# Fitting a nanobody to a bacterial nucleotidyltransferase domain

A surface that mixes charged groups with aromatic rings poses a chemical problem: covering the rings sheds water favorably, while burying a charge is costly unless it finds a partner. The site considered here, on a bacterial nucleotidyltransferase domain-containing protein, is such a surface, formed from helices, strands and loops. The binder is a nanobody of 117 residues. All structures and binding effects described here come from computation, and none has been measured.

Target sequence: MVKTKTEIRSIIEDSIRYLRNKISISSAYLFGSYASGTAGAWSDIDLAVFSRDADKMKIEDKAKLASELRLRCHTEVELHIFPQRALKEARTTNFYGYILKTGKKVF

Starting nanobody: QVQLQESGGGLVQAGGSLRLSCAASGSTRRIYFTGWYRQAPGKQRELVAVIFRGVTYYADSVKGRFTISRDNAKNTVYLQMDSLRPEDTAVYYCNALARGFHYKEYWGQGTQVTVSS

Here is the predicted structure of the unmutated complex.
């Protein structure tokens, strides 16, 4: 069953509450199939988080945080952790610009 | 580690067509292709078309002329370019992210497309 907008909002809010206890969040965006309205029954929720802490984190730390979010909060969320500087680097020339242009700001 | 290789570029007259391919290789369990980008001489690299987890998006300058697609079995993304114009002349790059490693970016080396008038 494709999740409703209300369900998506609740999942995102819970996820952000959890993540804010672990890393700084400059902004966050819902993108991908749920943002474009093309989600199917088994689609993940793509959540992009832009954080000052991203450059300080090892790959293992990012993976651990993503796994903890899925285990403790919501298995449906595909977490994408990007550096805060990517917001200033977002242009028509890169994937960050696609996220900002087509996604929905949720934090 | 993942490597991306573009192919299919070349010289074509205005109005013609080309099909670009981007094949991923290496020992990766999963990648997310993001799409195709291009860089004309003296300009910044710009997004041409996105294919991300089945969602497509096209820059206004190519909408209706270019089509992005994916063959999951071959780990390959394609860009069909029809009704080519001289302003489409650029080096075309594909890009991918590695799921599970929180988005290491991978870029190909690029393939030249030259559209003569």
């Amino acid at each position: 069953m494709v999740k409703t907008k209300t369900e998506i909002r609740s999942i995102i809010e819970d996820s952000i509450r959890y993540l804010r206890n672990k890393i700084s969040i400059s902004s966050a965006y819902l993108f991908g199939s749920y943002a474009s309205g093309t989600a199917g029954a088994w689609s993940d929720i793509d959540l992009a988080v832009f954080s000052r802490d991203a450059d300080k984190m090892k790959i293992e730390d990012k993976a651990k945080l993503a796994s903890e979010l899925r285990l403790r909060c919501h298995t449906e969320v595909e977490l994408h952790i990007f550096p805060q500087r990517a917001l200033k680097e977002a242009r028509t020339t890169n994937f960050y610009g696609y996220i900002l242009k087509t996604g929905k700001k949720v934090f | 580690q993942v490597q991306l290789q573009e192919s299919g570029g070349g010289l074509v007259q205005a109005g013609g067509s080309l099909r670009l391919s981007c094949a991923a290789s290496g020992s990766t369990r999963r990648i997310y292709f993001t799409g195709w980008y291009r860089q004309a001489p003296g300009k910044q690299r710009e997004l041409v078309a996105v294919i991300f987890r089945g969602v497509t998006y096209y820059a206004d300058s190519v909408k209706g002329r270019f089509t992005i697609s994916r063959d999951n079995a071959k780990n390959t993304v394609y860009l069909q370019m029809d009704s080519l114009r001289p302003e489409d002349t650029a080096v075309y790059y594909c890009n991918a992210l590695a799921r599970g490693f929180h988005y290491k970016e991978y870029w190909g080396q690029g393939t030249q497309v030259t559209v003569s008038s």

Numbering runs sequentially along each chain and follows no antibody scheme. Each variant is made from the running best and compared with it, beginning with the starting nanobody.

## R53K/Y103R

The predicted effect of R53K/Y103R is negative, and the running best is unchanged. In the starting binder, Arg53 of CDR2 forms salt bridges with the target's Asp44 and Asp46, while Tyr103 of CDR3 rests against target Phe82. The variant cannot be placed reliably, so its contacts are unknown. Trading a ring for a charge beside Phe82 may be costly, but neither mutation is tested alone.

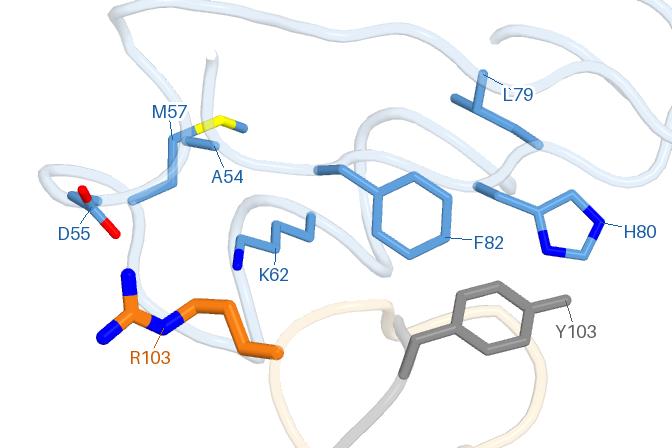
Y103R, overlaid on the earlier pose near target Lys62, His80 and Phe82, with the old side chain gray, the new one orange and target residues blue. Dashes in these pictures mark polar contacts in a single prediction; the description keeps to bonds found in a majority of the models.

## R53K/L97W/H102D

R53K/L97W/H102D has a large positive predicted effect and becomes the running best. Binder Lys53 keeps the salt bridges to target Asp44 and Asp46 and adds Glu78. In CDR3, Trp97 covers target Phe95 and Tyr96, where leucine reached only Phe95. Binder Asp102 gives up the histidine's backbone hydrogen bond and packing with target Leu79, and only grazes Ile59.

The pose also shifts. Binder Phe33 now meets target Phe95 and Tyr98, and Phe101 leaves target Ile59 for Lys62, Ala63, Ala66 and Ile81. Fuller charge pairing and broader aromatic burial are plausible benefits, though the credit cannot be divided among the mutations.

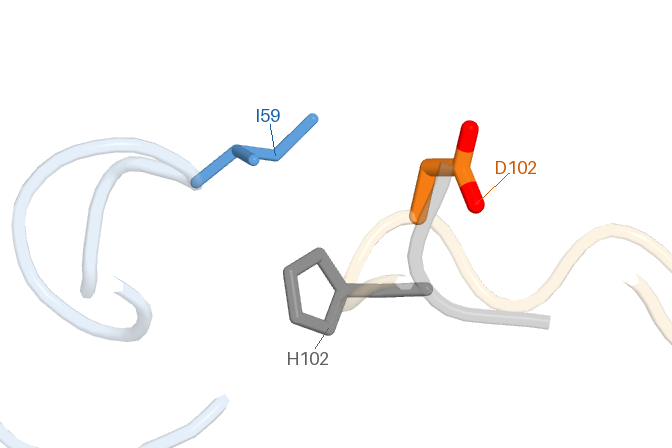
H102D beside target Ile59, with the old binder overlaid on the new pose.

## Y57V/W97M/F101D

For Y57V/W97M/F101D the predicted effect is strongly negative, so the running best stands. In the binder's CDR2, Val57 retains target Tyr98 and Thr102 but loses Lys101. Met97 reaches target Phe95 without Tyr96. Asp101 finds no lasting partner, whereas the phenylalanine lay against target Lys62, Ala63, Ala66 and Ile81 and made a backbone hydrogen bond to Lys62. A carboxylate probably suits that largely nonpolar patch poorly.

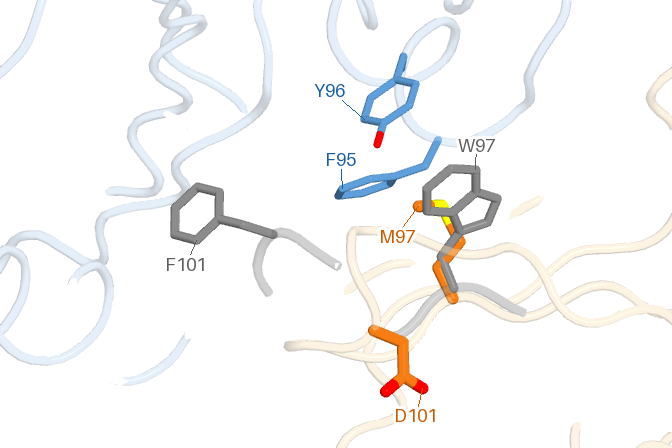
F101D and W97M with target Phe95 and Tyr96, the old binder overlaid on the new pose.

## F33Y/W97G/F101L

A large negative effect is predicted for F33Y/W97G/F101L, which is not carried forward. In the binder's CDR1, Tyr33 touches target Phe95 and Tyr98 as phenylalanine does. Gly97, lacking a side chain, leaves the tryptophan's place against target Phe95 and Tyr96. Leu101 still meets target Lys62 and Ala63, but loses Ala66, Ile81 and the backbone hydrogen bond. Reduced burial by CDR3 is a likely cause.

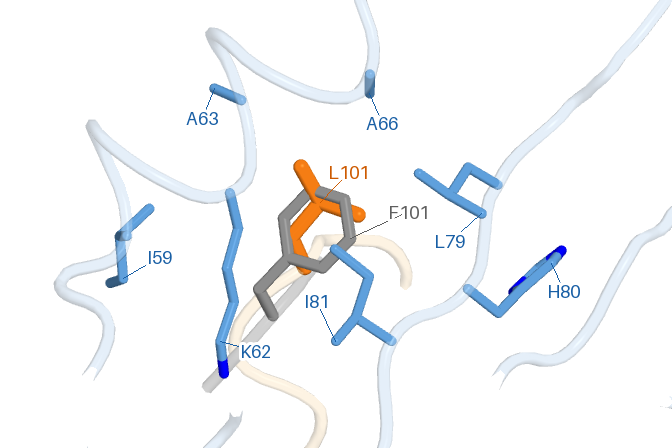
F101L among target Ile59, Lys62, Ala63, Ala66 and Ile81.

## D102V/Y103Q/E105H

D102V/Y103Q/E105H gives a strongly negative predicted effect and is discarded. In the running best, binder Tyr103 hydrogen-bonds to target Lys62 and the Ile81 backbone and lies against Phe82 and Pro83. Binder Asp102 and Glu105 only brush target Ile59 and Thr93, respectively. No dependable pose emerges for the variant, so contacts cannot show which of these CDR3 mutations matters.

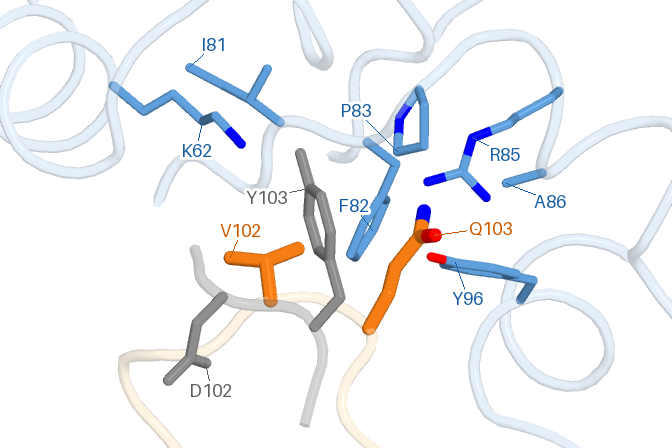
Y103Q and D102V, overlaid on the earlier pose near target Lys62, Ile81, Phe82 and Pro83.

## Y32N/F33R/E105G

With Y32N/F33R/E105G, the predicted effect is large and negative, leaving the running best in place. Binder Tyr32 had hydrogen-bonded to target His80 and touched Phe95, while Phe33 lay against target Phe95 and Tyr98. The variant's placement is uncertain. Exchanging both CDR1 rings for polar side chains may weaken the fit to this aromatic surface, and Gly105 could also loosen CDR3.

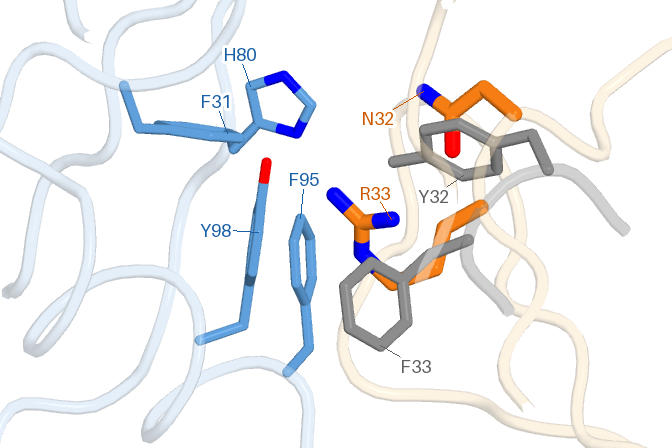
F33R and Y32N near target Phe31, His80, Phe95 and Tyr98.

## Y103W/E105T

The predicted effect of Y103W/E105T is strongly negative, and neither mutation is kept. Again the model settles on no trustworthy pose. Tryptophan is bulkier than the binder's Tyr103 and might not fit beside target Ile81 and Phe82. However, Thr105 also removes a charge near target Thr93, and the cause remains unresolved.

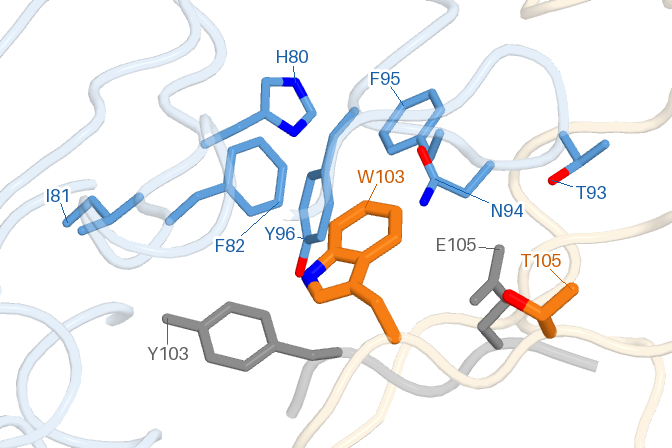
Y103W and E105T near target Ile81, Phe82, Thr93 and Tyr96.

## V50N

On its own, V50N has a large positive predicted effect, making it the running best. Asn50, in the binder's CDR2, touches target Tyr98 just as valine did, so its own contacts do not explain the gain. The differences lie nearby: binder Phe33 reaches target Asn94, Phe52 reaches His80, and the Val55 backbone hydrogen-bonds to Tyr98. The small amide may let these neighbors settle more closely.

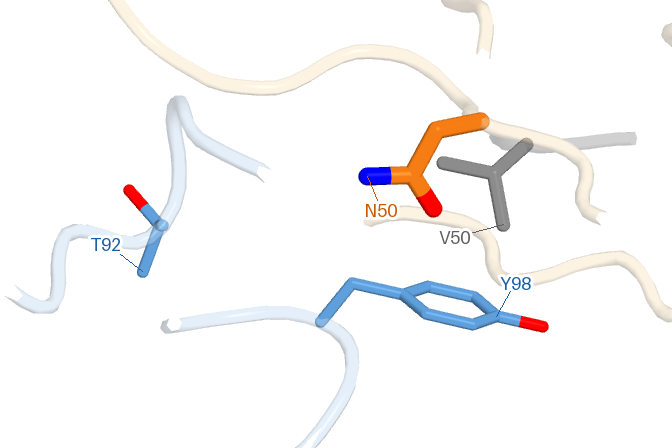
V50N beside target Thr92 and Tyr98.

## F52Y/V55D/G100L

F52Y/V55D/G100L is set aside, its predicted effect being strongly negative. Binder Tyr52 gains a hydrogen bond to target Asp46 but no longer lies against His80. Asp55 hydrogen-bonds to target Ser36 and Thr38, giving up valine's packing with Gly32, Ser33 and Ser36 and its backbone bond to Tyr98. Leu100 in CDR3, like the glycine, has no stable partner. Binder Lys53 also loses its salt bridge to target Asp44. The new hydrogen bonds seem not to repay these losses.

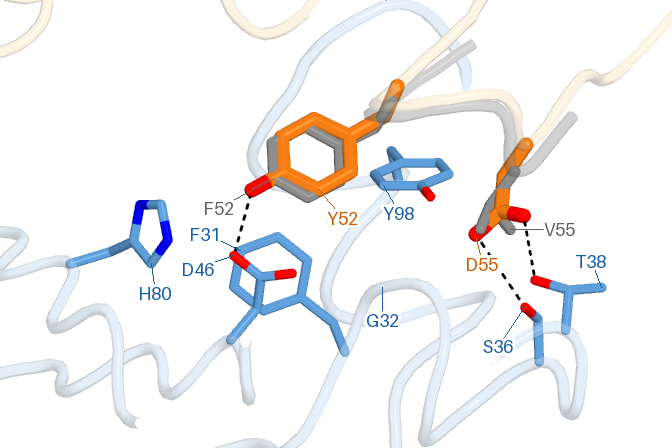
F52Y and V55D among target Gly32, Ser36, Thr38, Asp46 and His80.

## F52Y/F101G/K104S

The prediction for F52Y/F101G/K104S is a negative effect, and the running best holds. Binder Tyr52 hydrogen-bonds to target Asp46 and His80, though packing against His80 is again lost. Gly101 vacates the patch at target Lys62, Ala63 and Ile81 and merely skims Ile59. Binder position 104 in CDR3 has no steady partner as lysine or serine. A new salt bridge from binder Asp102 to target Lys62 may partly offset the missing ring.

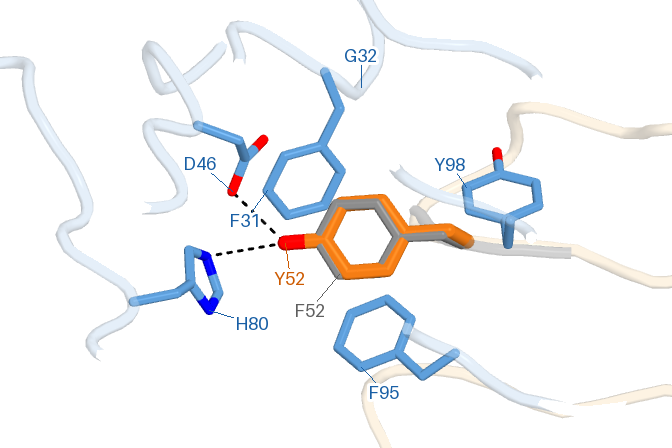
F52Y among target Phe31, Gly32, Asp46, His80, Phe95 and Tyr98.

## Y57A/Y103Q

Y57A/Y103Q yields a positive predicted effect and becomes the running best. Binder Ala57 keeps target Tyr98 while releasing Lys101 and Thr102. Gln103 loses tyrosine's contacts with target Lys62 and Pro83, preserves those with the Ile81 backbone and Phe82, and adds Tyr96. Binder Phe101 also regains target Ala66.

Smaller side chains may allow closer seating, although neither mutation is isolated. Glutamine is evidently tolerated at 103 here, so the earlier result with D102V/Y103Q/E105H may reflect its companions or the different background.

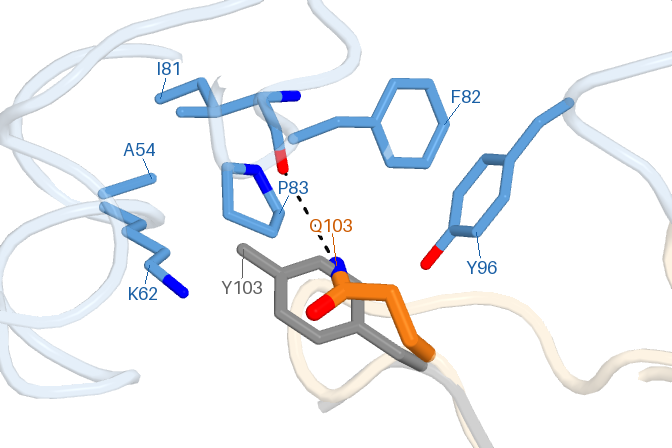
Y103Q near target Lys62, Ile81, Phe82, Pro83 and Tyr96.

## F101N

F101N alone produces a large negative predicted effect and is dropped. Binder Asn101 makes only glancing contact with target Ile59, abandoning Lys62, Ala63, Ala66 and Ile81. Binder Gln103 also loses its hydrogen bond to target Ile81 and its contact with Tyr96. This single mutation suggests that the phenyl ring both covers the nonpolar patch and steadies the adjoining part of CDR3.

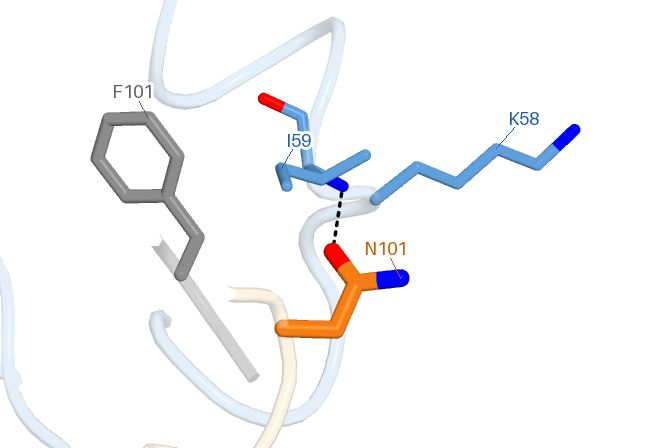
F101N near target Lys58 and Ile59, with the old binder overlaid on the new pose.

## V55S

For V55S, the predicted effect is negative, so valine stays. Binder Ser55 keeps the backbone hydrogen bond to target Tyr98 and adds side-chain bonds to Ser36 and Tyr98, but loses valine's packing against Gly32, Ser33 and Ser36. As with aspartate, polar bonds replace a close fit. They probably gain little, since the same groups can bond to water when unbound.

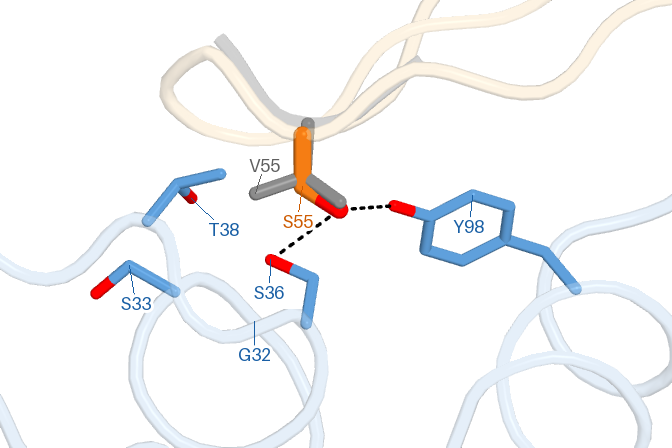
V55S among target Gly32, Ser33, Ser36, Thr38 and Tyr98.

## K53R/W97F/F101Q

A strongly negative effect is predicted for K53R/W97F/F101Q, and the running best remains. Binder Arg53 keeps lysine's salt bridges to target Asp44, Asp46 and Glu78, though not its packing against Asp46. Phe97 covers target Phe95 and Tyr96 but misses Asn94. Gln101 leaves its patch for target Ile59. The resemblance to F101N points toward position 101, without clearing the other mutations.

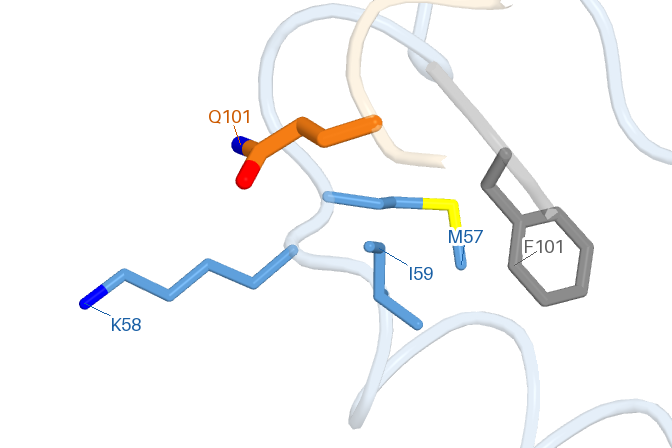
F101Q near target Met57, Lys58 and Ile59, with the old binder overlaid on the new pose.

## F33W/F52H

F33W/F52H has a large negative predicted effect and is not retained. Binder Phe33 and Phe52 both contact target Phe95 and Tyr98, with Phe52 also spanning Phe31, Gly32, Asp46 and His80. The variant has no credible pose. A larger ring at 33 or a more polar one at 52 could disturb this shared aromatic cluster.

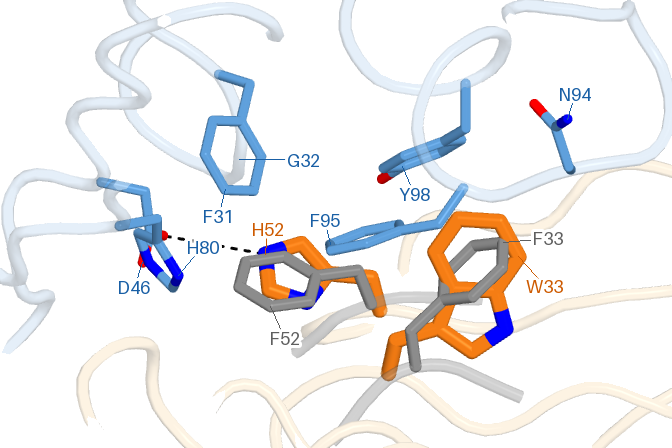
F52H and F33W near target Phe31, Asp46, His80, Phe95 and Tyr98.

## F33Y/W97F

Under F33Y/W97F the predicted effect is strongly negative, and the running best is unaltered. Binder Tyr33 keeps target Phe95 and Tyr98 but loses Asn94, while Phe97 touches only Phe95, losing Asn94 and Tyr96. Binder Gln103 also parts from target Tyr96. Both mutations preserve aromatic character, which suggests that exact size and shape matter at one or both positions.

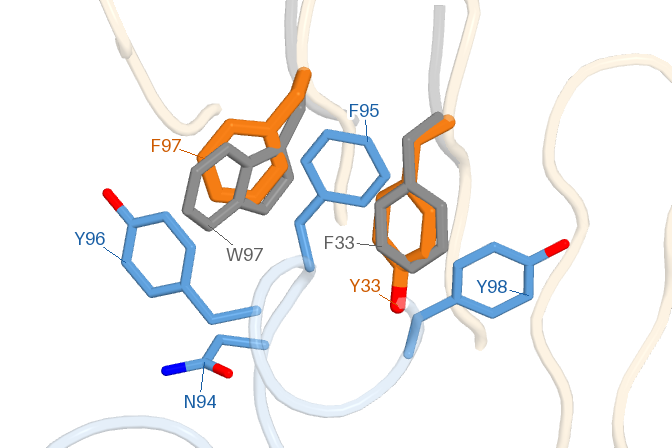
F33Y and W97F beside target Asn94, Phe95, Tyr96 and Tyr98.

## The final design and what the predictions favor

The best design overall carries V50N/R53K/Y57A/L97W/H102D/Y103Q. Its predicted advantage over the starting nanobody is large, and its interface is modelled with confidence.

Final nanobody: QVQLQESGGGLVQAGGSLRLSCAASGSTRRIYFTGWYRQAPGKQRELVANIFKGVTAYADSVKGRFTISRDNAKNTVYLQMDSLRPEDTAVYYCNAWARGFDQKEYWGQGTQVTVSS

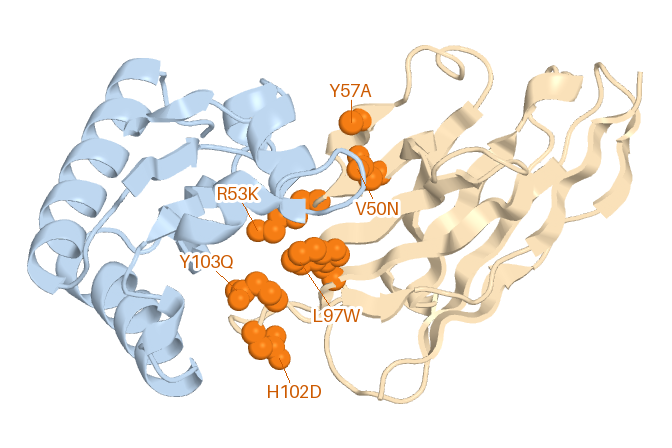
The whole final complex, with the target pale blue, the binder pale orange and side chains that differ from the start as orange spheres.

The predictions favor well-fitted aromatic rings at the core of the interface. Binder Phe33, Phe52 and Trp97 gather around target Phe95, together covering Asn94, Tyr96 and Tyr98, while Tyr32 lies against target His80. Binder Phe101 covers target Lys62, Ala63, Ala66 and Ile81. The target's acidic Asp44, Asp46 and Glu78 are matched by a positive charge at binder position 53, lysine in the best design, with Arg99 also pairing with Glu78.

Around this core, the models favor asparagine at binder position 50 and nonpolar valine at 55. Alanine suffices at 57, and glutamine at 103 can bond to the target's Ile81 backbone. Asp102 belongs to a favorable combination, but its own value is unproven.

The changes to avoid, on these predictions, are small or polar residues at binder position 101 and polar replacements at 55. Shrinking Trp97 or exchanging the rings at 33 and 52 also appears unfavorable, although those mutations occur only in combinations. Extra hydrogen bonds are not expected to help here when they cost close packing.